# Antibody mutations at the surface of a peptidase A2 domain-containing protein

The target is a peptidase A2 domain-containing protein from Chloroflexota: MNYAYLSDYAPPAPALQISLGYPAGVLSVGPVTAIVDTGADGTLIPRVLIEDVGAPFVDDVRIRSHWGEWRNAPVFAVDIGVGEMRLPGVEVVGDEWGQEIVLGRNVLNRLVLLLDGPHGLVRLLNSGLALPRGADSCQTDPHWF

The starting antibody Fv, with each chain numbered sequentially: VH: QVQLQESGPGLVKPSETLSLTCTVSGFSDPDYYIHWVRQAPGKGLEWLGVIITLEYTYYNTPFTSRLTISVDTSKNQFSLKLSSVTAADTAVYYCARLGLSALDHWGQGTLVTVSS VL: EIVLTQSPDFQSVTPKEKVTITCRASQSVKPYLHWYQQKPDQSPKLLIKHASTLQSGIPSRFSGSGSGTDFTLTINSLEAEDAATYYCQQQQSRPLTFGQGTKLEIK

Predicted complex (target, then binder):
């Protein structure tokens, strides 16, 4: 699956199309655009979308702004659909201020992505991180393990 | 290819506990939802429940007092335990994976007979 | 809980005929209704998701329609291999529920 970078940003930002739902439920919101941000620890979703899916509240957390100010933010559990995959029970921060979904490493570490900046594309590869044939045996070609 | 395989005893005595395992393979994601569904001989499909987290499951209302669904994530094995069984619990038991939208992968099912 | 009622319970059909199976929900399930095929001694197989979306690998003679409370599975030009029991299933709310099934036999 190929996804266009967002030209609303300068330079353009890598992004994906995702869907959202409550855990083990329907993915009732989406497809919507989400920014790929490998520098973010966690995922931020606008509070209005959290409410639209009916996601359960998990806990409050304290988050630190780039100015060093601590703030309380609510955490919710959502399912995220991306490509043909469903990511179950992802904990996300409900964002009351922003309009954009930011996918952080708690989501991105579950995906195989190719960021093709020259073509302005994010390529979502096979959801299975299958090792090359023979990678788990060491009997055929040791160069891969 | 995702594959699901139910296993357990084919015969269980009344009042005892039915215990089944669903082994999942071919799925590289560490987390996914497994639903349990049963079908009495000659009857329709009945949803039993789903495990959502290690601490939270959702059971169909008639089974809330008797049913336990659990997972061993280190083995990719899901377990179903149904206590105090009667002849009415005789059925083929299926595990099924929730894909993107629907139950898109089903095990072959295992028949459990409750006989006095 | 949401009750799904299928019609008919049973139908004997001739090959190449068009077959229509209906599913009525006791309350709106929006498009979150799925159709499954179950052949004798086999597990259910997903045919249609979200009322009308054909699952990958399913022949195009199968189609689904409807929204809200009234849904239809259609088999255009029935084939002998389509002899099976068909179930609708709703995912709008837990508990998940199935229709009682529609058995198709080939004359």
């Amino acid at each position: 699956m190929n996804y266009a970078y967002l030209s609303d940003y300068a330079p353009p930002a890598p992004a994906l199309q995702i869907s959202l739902g409550y855990p083990a439920g329907v993915l009732s919101v989406g497809p919507v655009t989400a920014i790929v941000d490998t520098g973010a620890d966690g995922t931020l979703i606008p509070r209005v979308l959290i409410e639209d899916v009916g996601a359960p509240f998990v806990d409050d957390v304290r988050i630190r702004s780039h100015w060093g100010e601590w703030r309380n933010a609510p955490v919710f559990a959502v399912d995220i659909g991306v490509g043909e995959m469903r990511l179950p029970g992802v904990e996300v921060v409900g964002d009351e201020w922003g309009q954009e979904i930011v996918l952080g490493r708690n989501v991105l570490n579950r995906l195989v992505l190719l960021l093709d900046g020259p073509h302005g594309l994010v390529r979502l590869l096979n959801s299975g991180l299958a090792l090359p044939r023979g990678a788990d045996s060491c009997q055929t070609d040791p160069h891969w393990f | 290819q995702v594959q699901l395989q139910e296993s357990g005893p084919g015969l269980v005595k009344p009042s005892e506990t039915l215990s089944l395992t669903c082994t999942v393979s071919g799925f590289s994601d560490p987390d996914y939802y497994i639903h349990w569904v049963r079908q009495a001989p000659g009857k329709g499909l009945e949803w039993l429940g789903v495990i959502i987290t290690l601490e939270y499951t959702y059971y169909n209302t008639p089974f809330t007092s008797r049913l336990t669904i659990s997972v061993d994530t280190s083995k990719n094995q899901f377990s179903l335990k149904l206590s105090s069984v009667t002849a009415a619990d005789t059925a083929v038991y299926y595990c099924a994976r929730l894909g993107l939208s629907a139950l898109d992968h089903w095990g072959q099912g295992t028949l459990v007979t409750v006989s006095s | 809980e949401i009750v799904l009622t299928q019609s008919p319970d049973f139908q004997s059909v001739t090959p190449k005929e068009k077959v229509t199976i209906t599913c009525r929900a006791s309350q709106s399930v929006k498009p979150y209704l799925h159709w499954y095929q179950q052949k004798p001694d086999q597990s259910p197989k997903l045919l249609i998701k979200h009322a009308s979306t054909l699952q990958s690998g399913i022949p195009s003679r199968f189609s689904g329609s409807g929204s809200g409370t009234d849904f239809t599975l259609t088999i255009n030009s029935l084939e002998a291999e389509d002899a099976a029991t068909y179930y609708c299933q709703q995912q709008q709310s837990r508990p998940l529920t199935f229709g009682q099934g529609t058995k198709l036999e080939i004359k």

All structures and outcomes here are computed predictions, and none has been measured.

## The CDR3 loops and their neighbours

Q: Round 1 changes heavy leucine 98 to glycine and light glutamine 91 to histidine. The leucine rests against target Ala24 and Arg86, the glutamine against target Val26. Does the pair help or harm predicted binding?

A: It harms it greatly. The variant has no reliable placement on the target, and the two effects cannot be separated here.

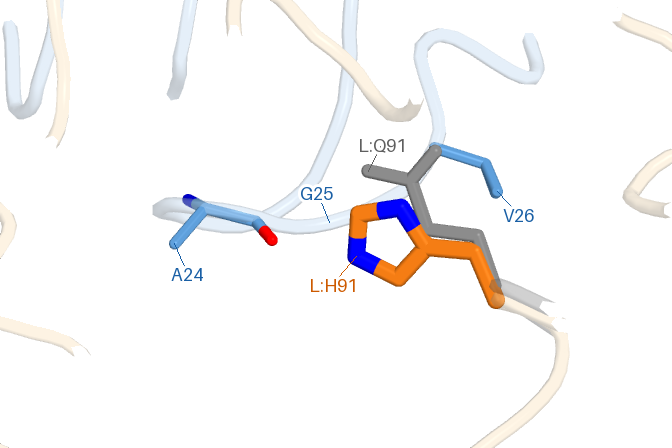
Light glutamine 91 (gray) to histidine (orange), overlaid on the parent pose near target Ala24 and Val26 (blue). In every panel, a dashed line is a polar contact in that particular model; the text goes by what most predictions agree on, which may be fewer bonds.

Q: Round 2 changes heavy aspartate 31 to lysine, heavy leucine 100 to arginine and light arginine 94 to valine. On the target, the aspartate touches Pro88 and forms a salt bridge with Arg110, the leucine contacts Leu27 and Glu84, and the arginine hydrogen-bonds to the Pro23 backbone. Is the antibody expected to bind better?

A: No, far worse, with no clear bound arrangement. New positive charges near target Arg110 and Arg86 may be repelled, though no single mutation can be blamed.

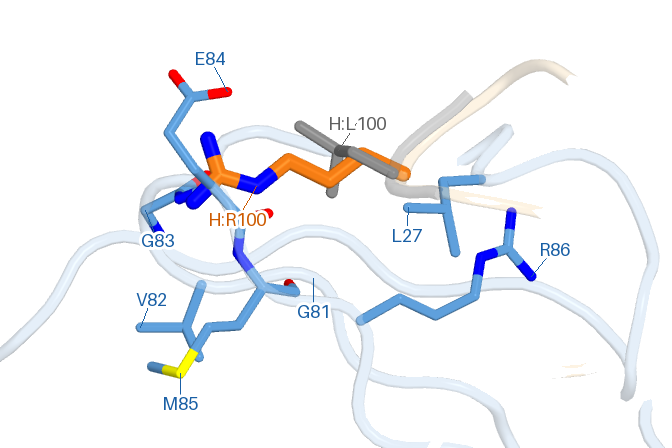
Heavy leucine 100 to arginine, overlaid on the parent pose near target Leu27, Glu84 and Arg86.

Q: Round 3 changes heavy isoleucine 52 to leucine and light tyrosine 32 to tryptophan. The isoleucine grazes target Pro23 and Ala24, while the tyrosine lies against target Val26 and Ser28. Is this bad news for binding?

A: Yes, predicted binding suffers. Light Trp32 keeps the same partners, and heavy Leu52 makes no lasting contact. These small differences do not clearly explain the decline.

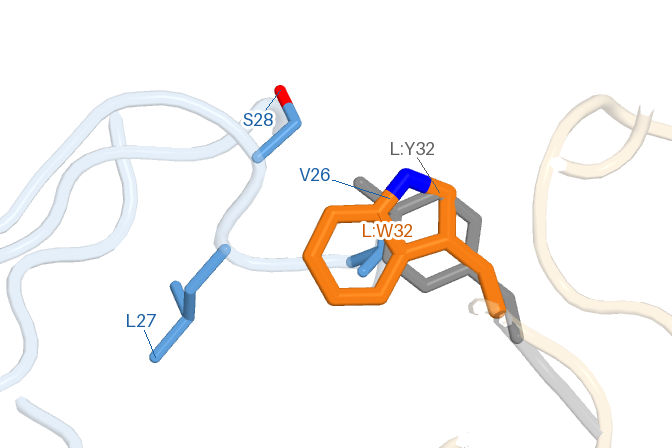
Light tyrosine 32 to tryptophan beside target Val26, Leu27 and Ser28.

Q: Round 4 changes only light glutamine 91, which touches target Val26, to asparagine. How would you characterise the impact on the modelled bound state?

A: It is strongly destabilised, leaving no trustworthy contacts. Asparagine holds its amide one carbon closer to the backbone, perhaps where a polar group lacks good partners.

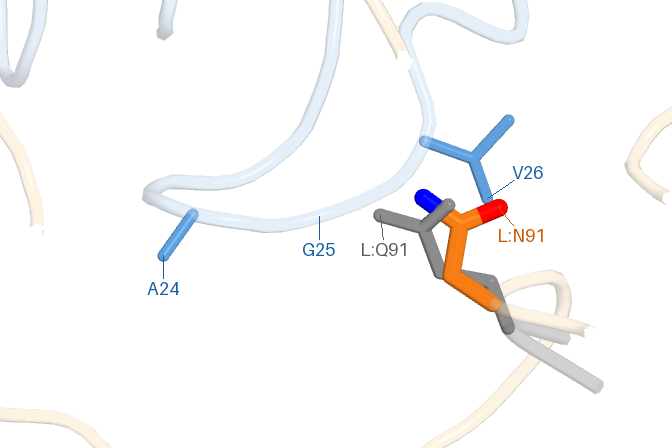
Light glutamine 91 to asparagine beside target Ala24, Gly25 and Val26.

Q: Round 5 changes heavy leucine 100 to tryptophan. The leucine sits against target Leu27 and Glu84, and its backbone hydrogen-bonds to target Arg86. Would this be a stronger or a weaker candidate?

A: Much weaker, the prediction suggests, and its placement is uncertain. The bulky ring probably overfills the site and could displace the backbone bond.

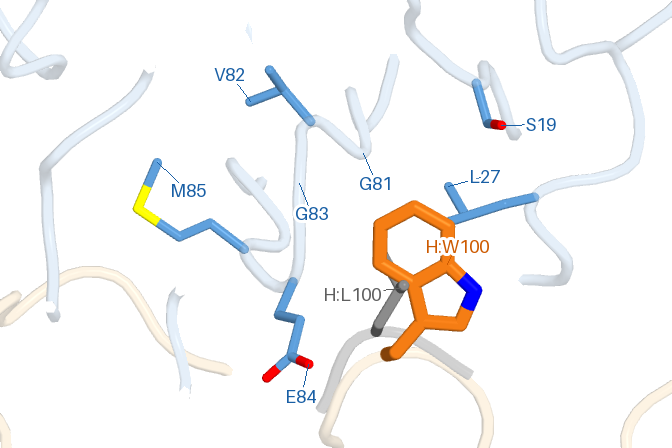
Heavy leucine 100 to tryptophan near target Leu27, Gly83 and Glu84.

Q: Round 6 changes heavy serine 28 to threonine, heavy leucine 100 to isoleucine and light tyrosine 32 to glutamate. The serine brushes target Ser127, while the other two cover target Val26 through Ser28, plus Glu84. Does the set help or harm?

A: It severely harms predicted binding, and no dependable complex emerges. Losing the aromatic ring or moving the leucine's branch point could spoil packing, but neither is isolated.

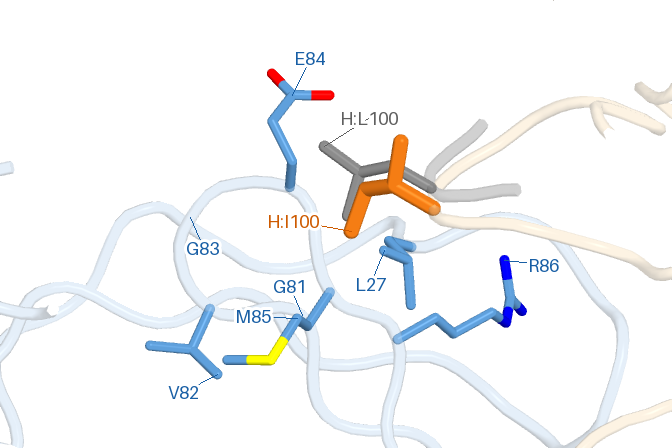
Heavy leucine 100 to isoleucine near target Leu27, Glu84 and Arg86.

## Heavy position 31 and the surrounding loops

Q: The parent sequence is still the starting one. Round 7 changes heavy aspartate 31 and heavy glycine 99 each to tyrosine. The aspartate pairs with target Arg110, and the glycine just reaches target Arg86. Is predicted binding better?

A: No, far worse, with no settled pose. The salt bridge is removed, and a ring replacing glycine may crowd or distort CDR-H3.

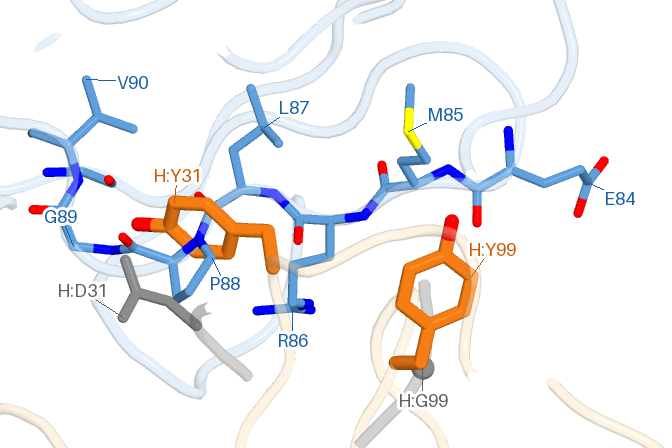
Heavy aspartate 31 and glycine 99 to tyrosine, overlaid on the parent pose near target Arg86 and Pro88.

Q: Round 8 changes only heavy aspartate 31, the partner of target Pro88 and Arg110, to valine. Is that bad news?

A: Yes, predicted binding suffers badly, and the contacts become uncertain. Valine presumably gives up the salt bridge while being too short to offer packing in exchange.

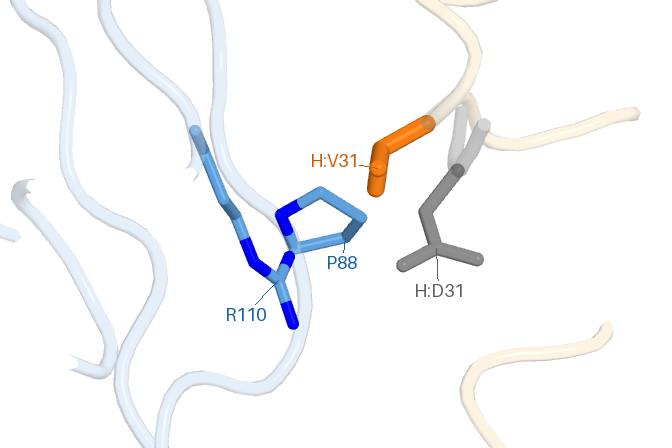
Heavy aspartate 31 to valine beside target Pro88 and Arg110.

Q: Round 9 changes heavy tyrosine 58 to leucine, light glutamine 55 to glutamate and light arginine 94 to asparagine. Only the arginine has a consistent contact, its bond to the backbone of target Pro23. What happens to the modelled bound state?

A: It is greatly destabilised and poorly defined. Asparagine may be too short to keep that bond, although the other mutations could contribute.

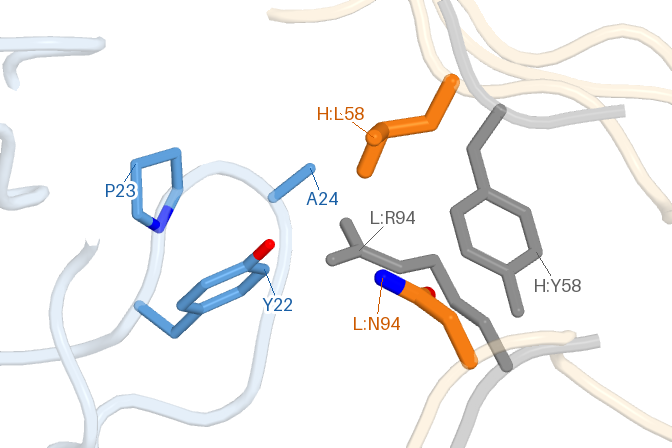
Light arginine 94 to asparagine and heavy tyrosine 58 to leucine near target Tyr22, Pro23 and Ala24.

Q: Round 10 changes heavy aspartate 31 to tyrosine and heavy serine 101 to aspartate. Heavy Asp31 meets target Pro88 and Arg110, while the serine has no regular target partner. Is this a stronger or a weaker candidate?

A: Stronger, by prediction, and it becomes the parent sequence. Heavy Tyr31 lies against target Pro88 and Arg110, and heavy Asp101 skims target Leu27 and Arg86. Ring packing may replace the salt bridge, while the new acid may attract Arg86. Since tyrosine is tolerated here, heavy Tyr99 looks the likelier problem in round 7.

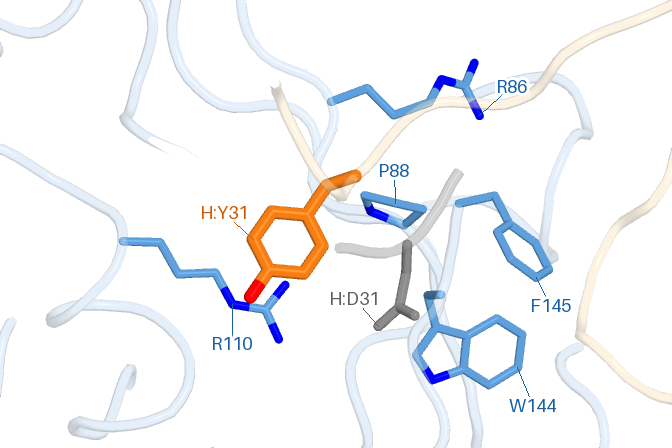
Heavy aspartate 31 to tyrosine near target Arg86, Pro88 and Arg110.

## Around target Ala24, Arg86 and Pro88

Q: Round 11 changes heavy tyrosine 31 to phenylalanine, heavy leucine 54 to phenylalanine and heavy leucine 98 to arginine. The first touches target Pro88 and Arg110, the second nothing consistently, and the third target Ala24 and Arg86. Do they help or harm?

A: They harm predicted binding greatly, leaving no convincing pose. Placing a positive charge beside target Arg86 is one plausible cause.

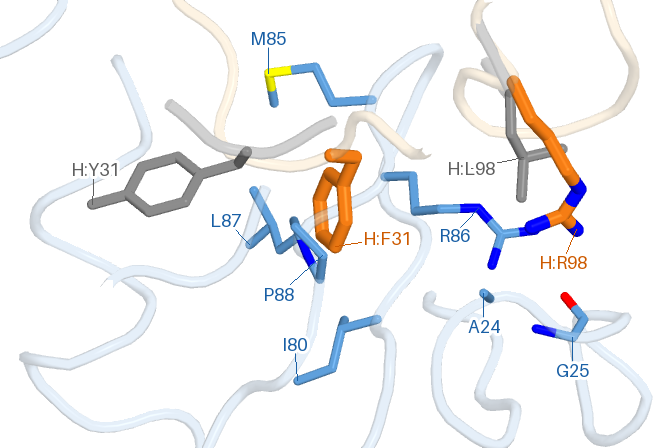
Heavy tyrosine 31 to phenylalanine and leucine 98 to arginine, overlaid on the parent pose near target Ala24, Arg86 and Pro88.

Q: Round 12 changes only heavy leucine 98, which contacts target Ala24 and Arg86, to glycine. Is the antibody expected to bind better?

A: No, far worse, and it cannot be placed reliably. Glycine removes the nonpolar side chain and probably loosens the loop, which could also account for round 1.

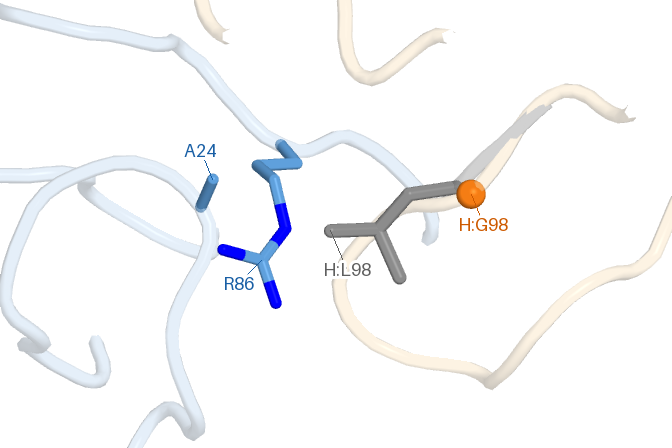
Heavy leucine 98 to glycine, overlaid on the parent pose beside target Ala24 and Arg86.

Q: Round 13 changes heavy tyrosine 33 to histidine. The tyrosine touches target Pro23, Ala24, Asp79, Arg86 and Pro88, hydrogen-bonding to Asp79 and the Ala24 backbone. Is this bad news?

A: Yes, predicted binding falls. Histidine keeps both hydrogen bonds but loses target Pro23 and Arg86, while the pose shifts and heavy Ile52 settles against Pro23. The larger ring's coverage seems to matter beyond its hydrogen bonds.

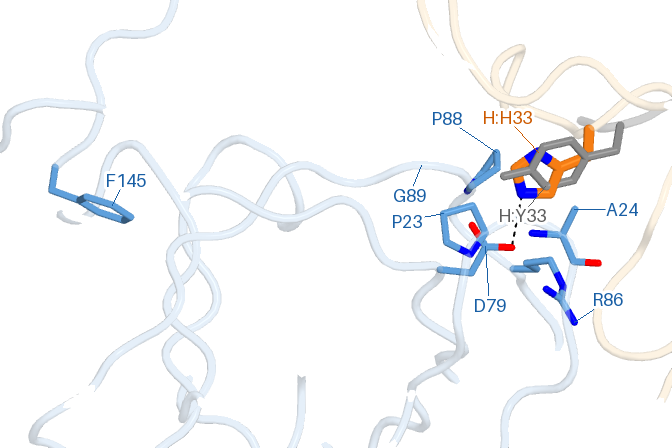
Heavy tyrosine 33 to histidine near target Ala24, Asp79 and Pro88.

## Heavy CDR-H2 and nearby contacts

Q: Round 14 changes heavy tyrosine 31 to aspartate, heavy isoleucine 52 to serine and light glutamine 91 to alanine. On the target, the tyrosine meets Pro88 and Arg110, the isoleucine grazes Pro23 and Ala24, and the glutamine touches Val26. How does the modelled bound state respond?

A: It is stabilised, and this becomes the parent sequence. Heavy Asp31 regains its salt bridge, heavy Ser52 brushes target Pro88, and light Ala91 just reaches target Tyr22 and Val26. The pose shifts, bringing heavy Tyr56 onto target Gly89 and heavy Tyr58 onto target Ala24, while heavy Gly99 loses a backbone hydrogen bond to target Arg86. Smaller side chains may let the antibody reseat, but no mutation earns individual credit.

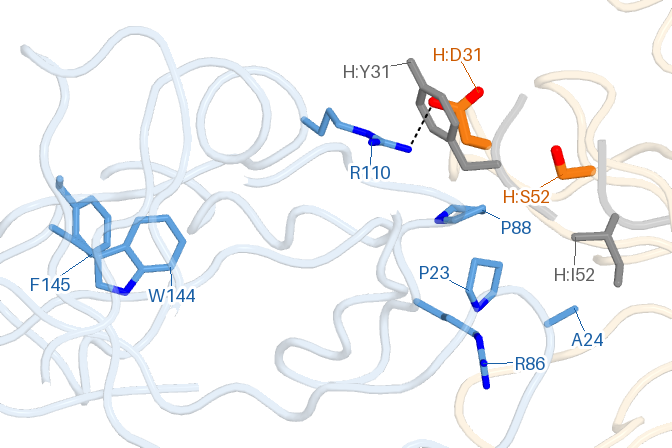
Heavy tyrosine 31 to aspartate and isoleucine 52 to serine near target Pro23, Pro88 and Arg110.

Q: Round 15 changes heavy tyrosine 58, now against target Pro23 and Ala24, to isoleucine. Would this be a stronger or a weaker candidate?

A: Stronger, according to the prediction, and the mutation is kept. Heavy Ile58 has no persistent target partner, so the contacts do not explain the gain.

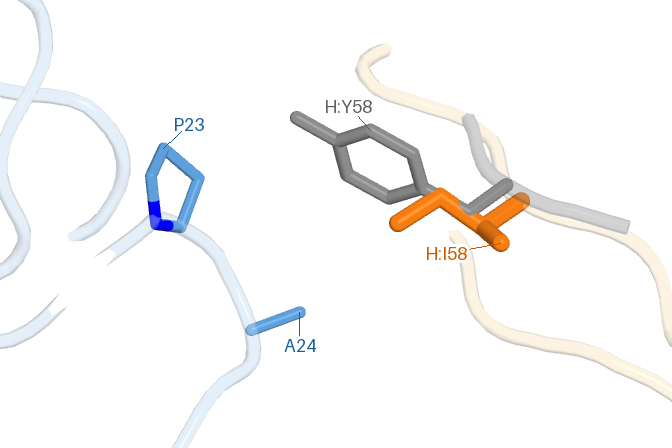
Heavy tyrosine 58 to isoleucine near target Pro23 and Ala24.

## The whole interface

The best design, predicted to be far better than the start, carries heavy Ser52, Ile58 and Asp101 and light Ala91: VH: QVQLQESGPGLVKPSETLSLTCTVSGFSDPDYYIHWVRQAPGKGLEWLGVISTLEYTIYNTPFTSRLTISVDTSKNQFSLKLSSVTAADTAVYYCARLGLDALDHWGQGTLVTVSS VL: EIVLTQSPDFQSVTPKEKVTITCRASQSVKPYLHWYQQKPDQSPKLLIKHASTLQSGIPSRFSGSGSGTDFTLTINSLEAEDAATYYCQQAQSRPLTFGQGTKLEIK

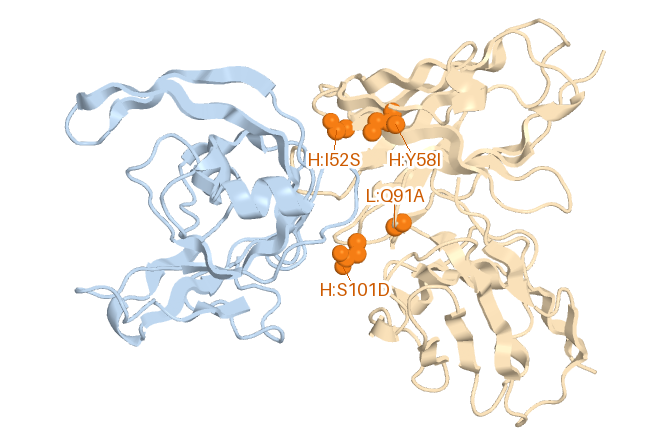
The final complex, with the target pale blue, the antibody pale orange and side chains that differ from the start as orange spheres.

The predictions favor tyrosine at heavy 33, which combines broad packing with hydrogen bonds to target Ala24 and Asp79. They also favor leucines at heavy 98 and 100, against target Arg86, Leu27 and Glu84. Heavy 31 suits an aspartate paired with target Arg110, although tyrosine is tolerated alongside heavy Asp101.

The best design retains light Tyr32 against target Val26 and Ser28, light Arg94 bonded to target Pro23, and heavy Gly99, though these were only changed in combination. Small residues at heavy 52 and light 91 and an acid at heavy 101 are likewise supported only in combination. Isoleucine is preferred to tyrosine at heavy 58 in that setting.

The predictions argue most clearly against glycine at heavy 98, tryptophan at heavy 100, valine at heavy 31 and asparagine at light 91, and less severely against histidine at heavy 33.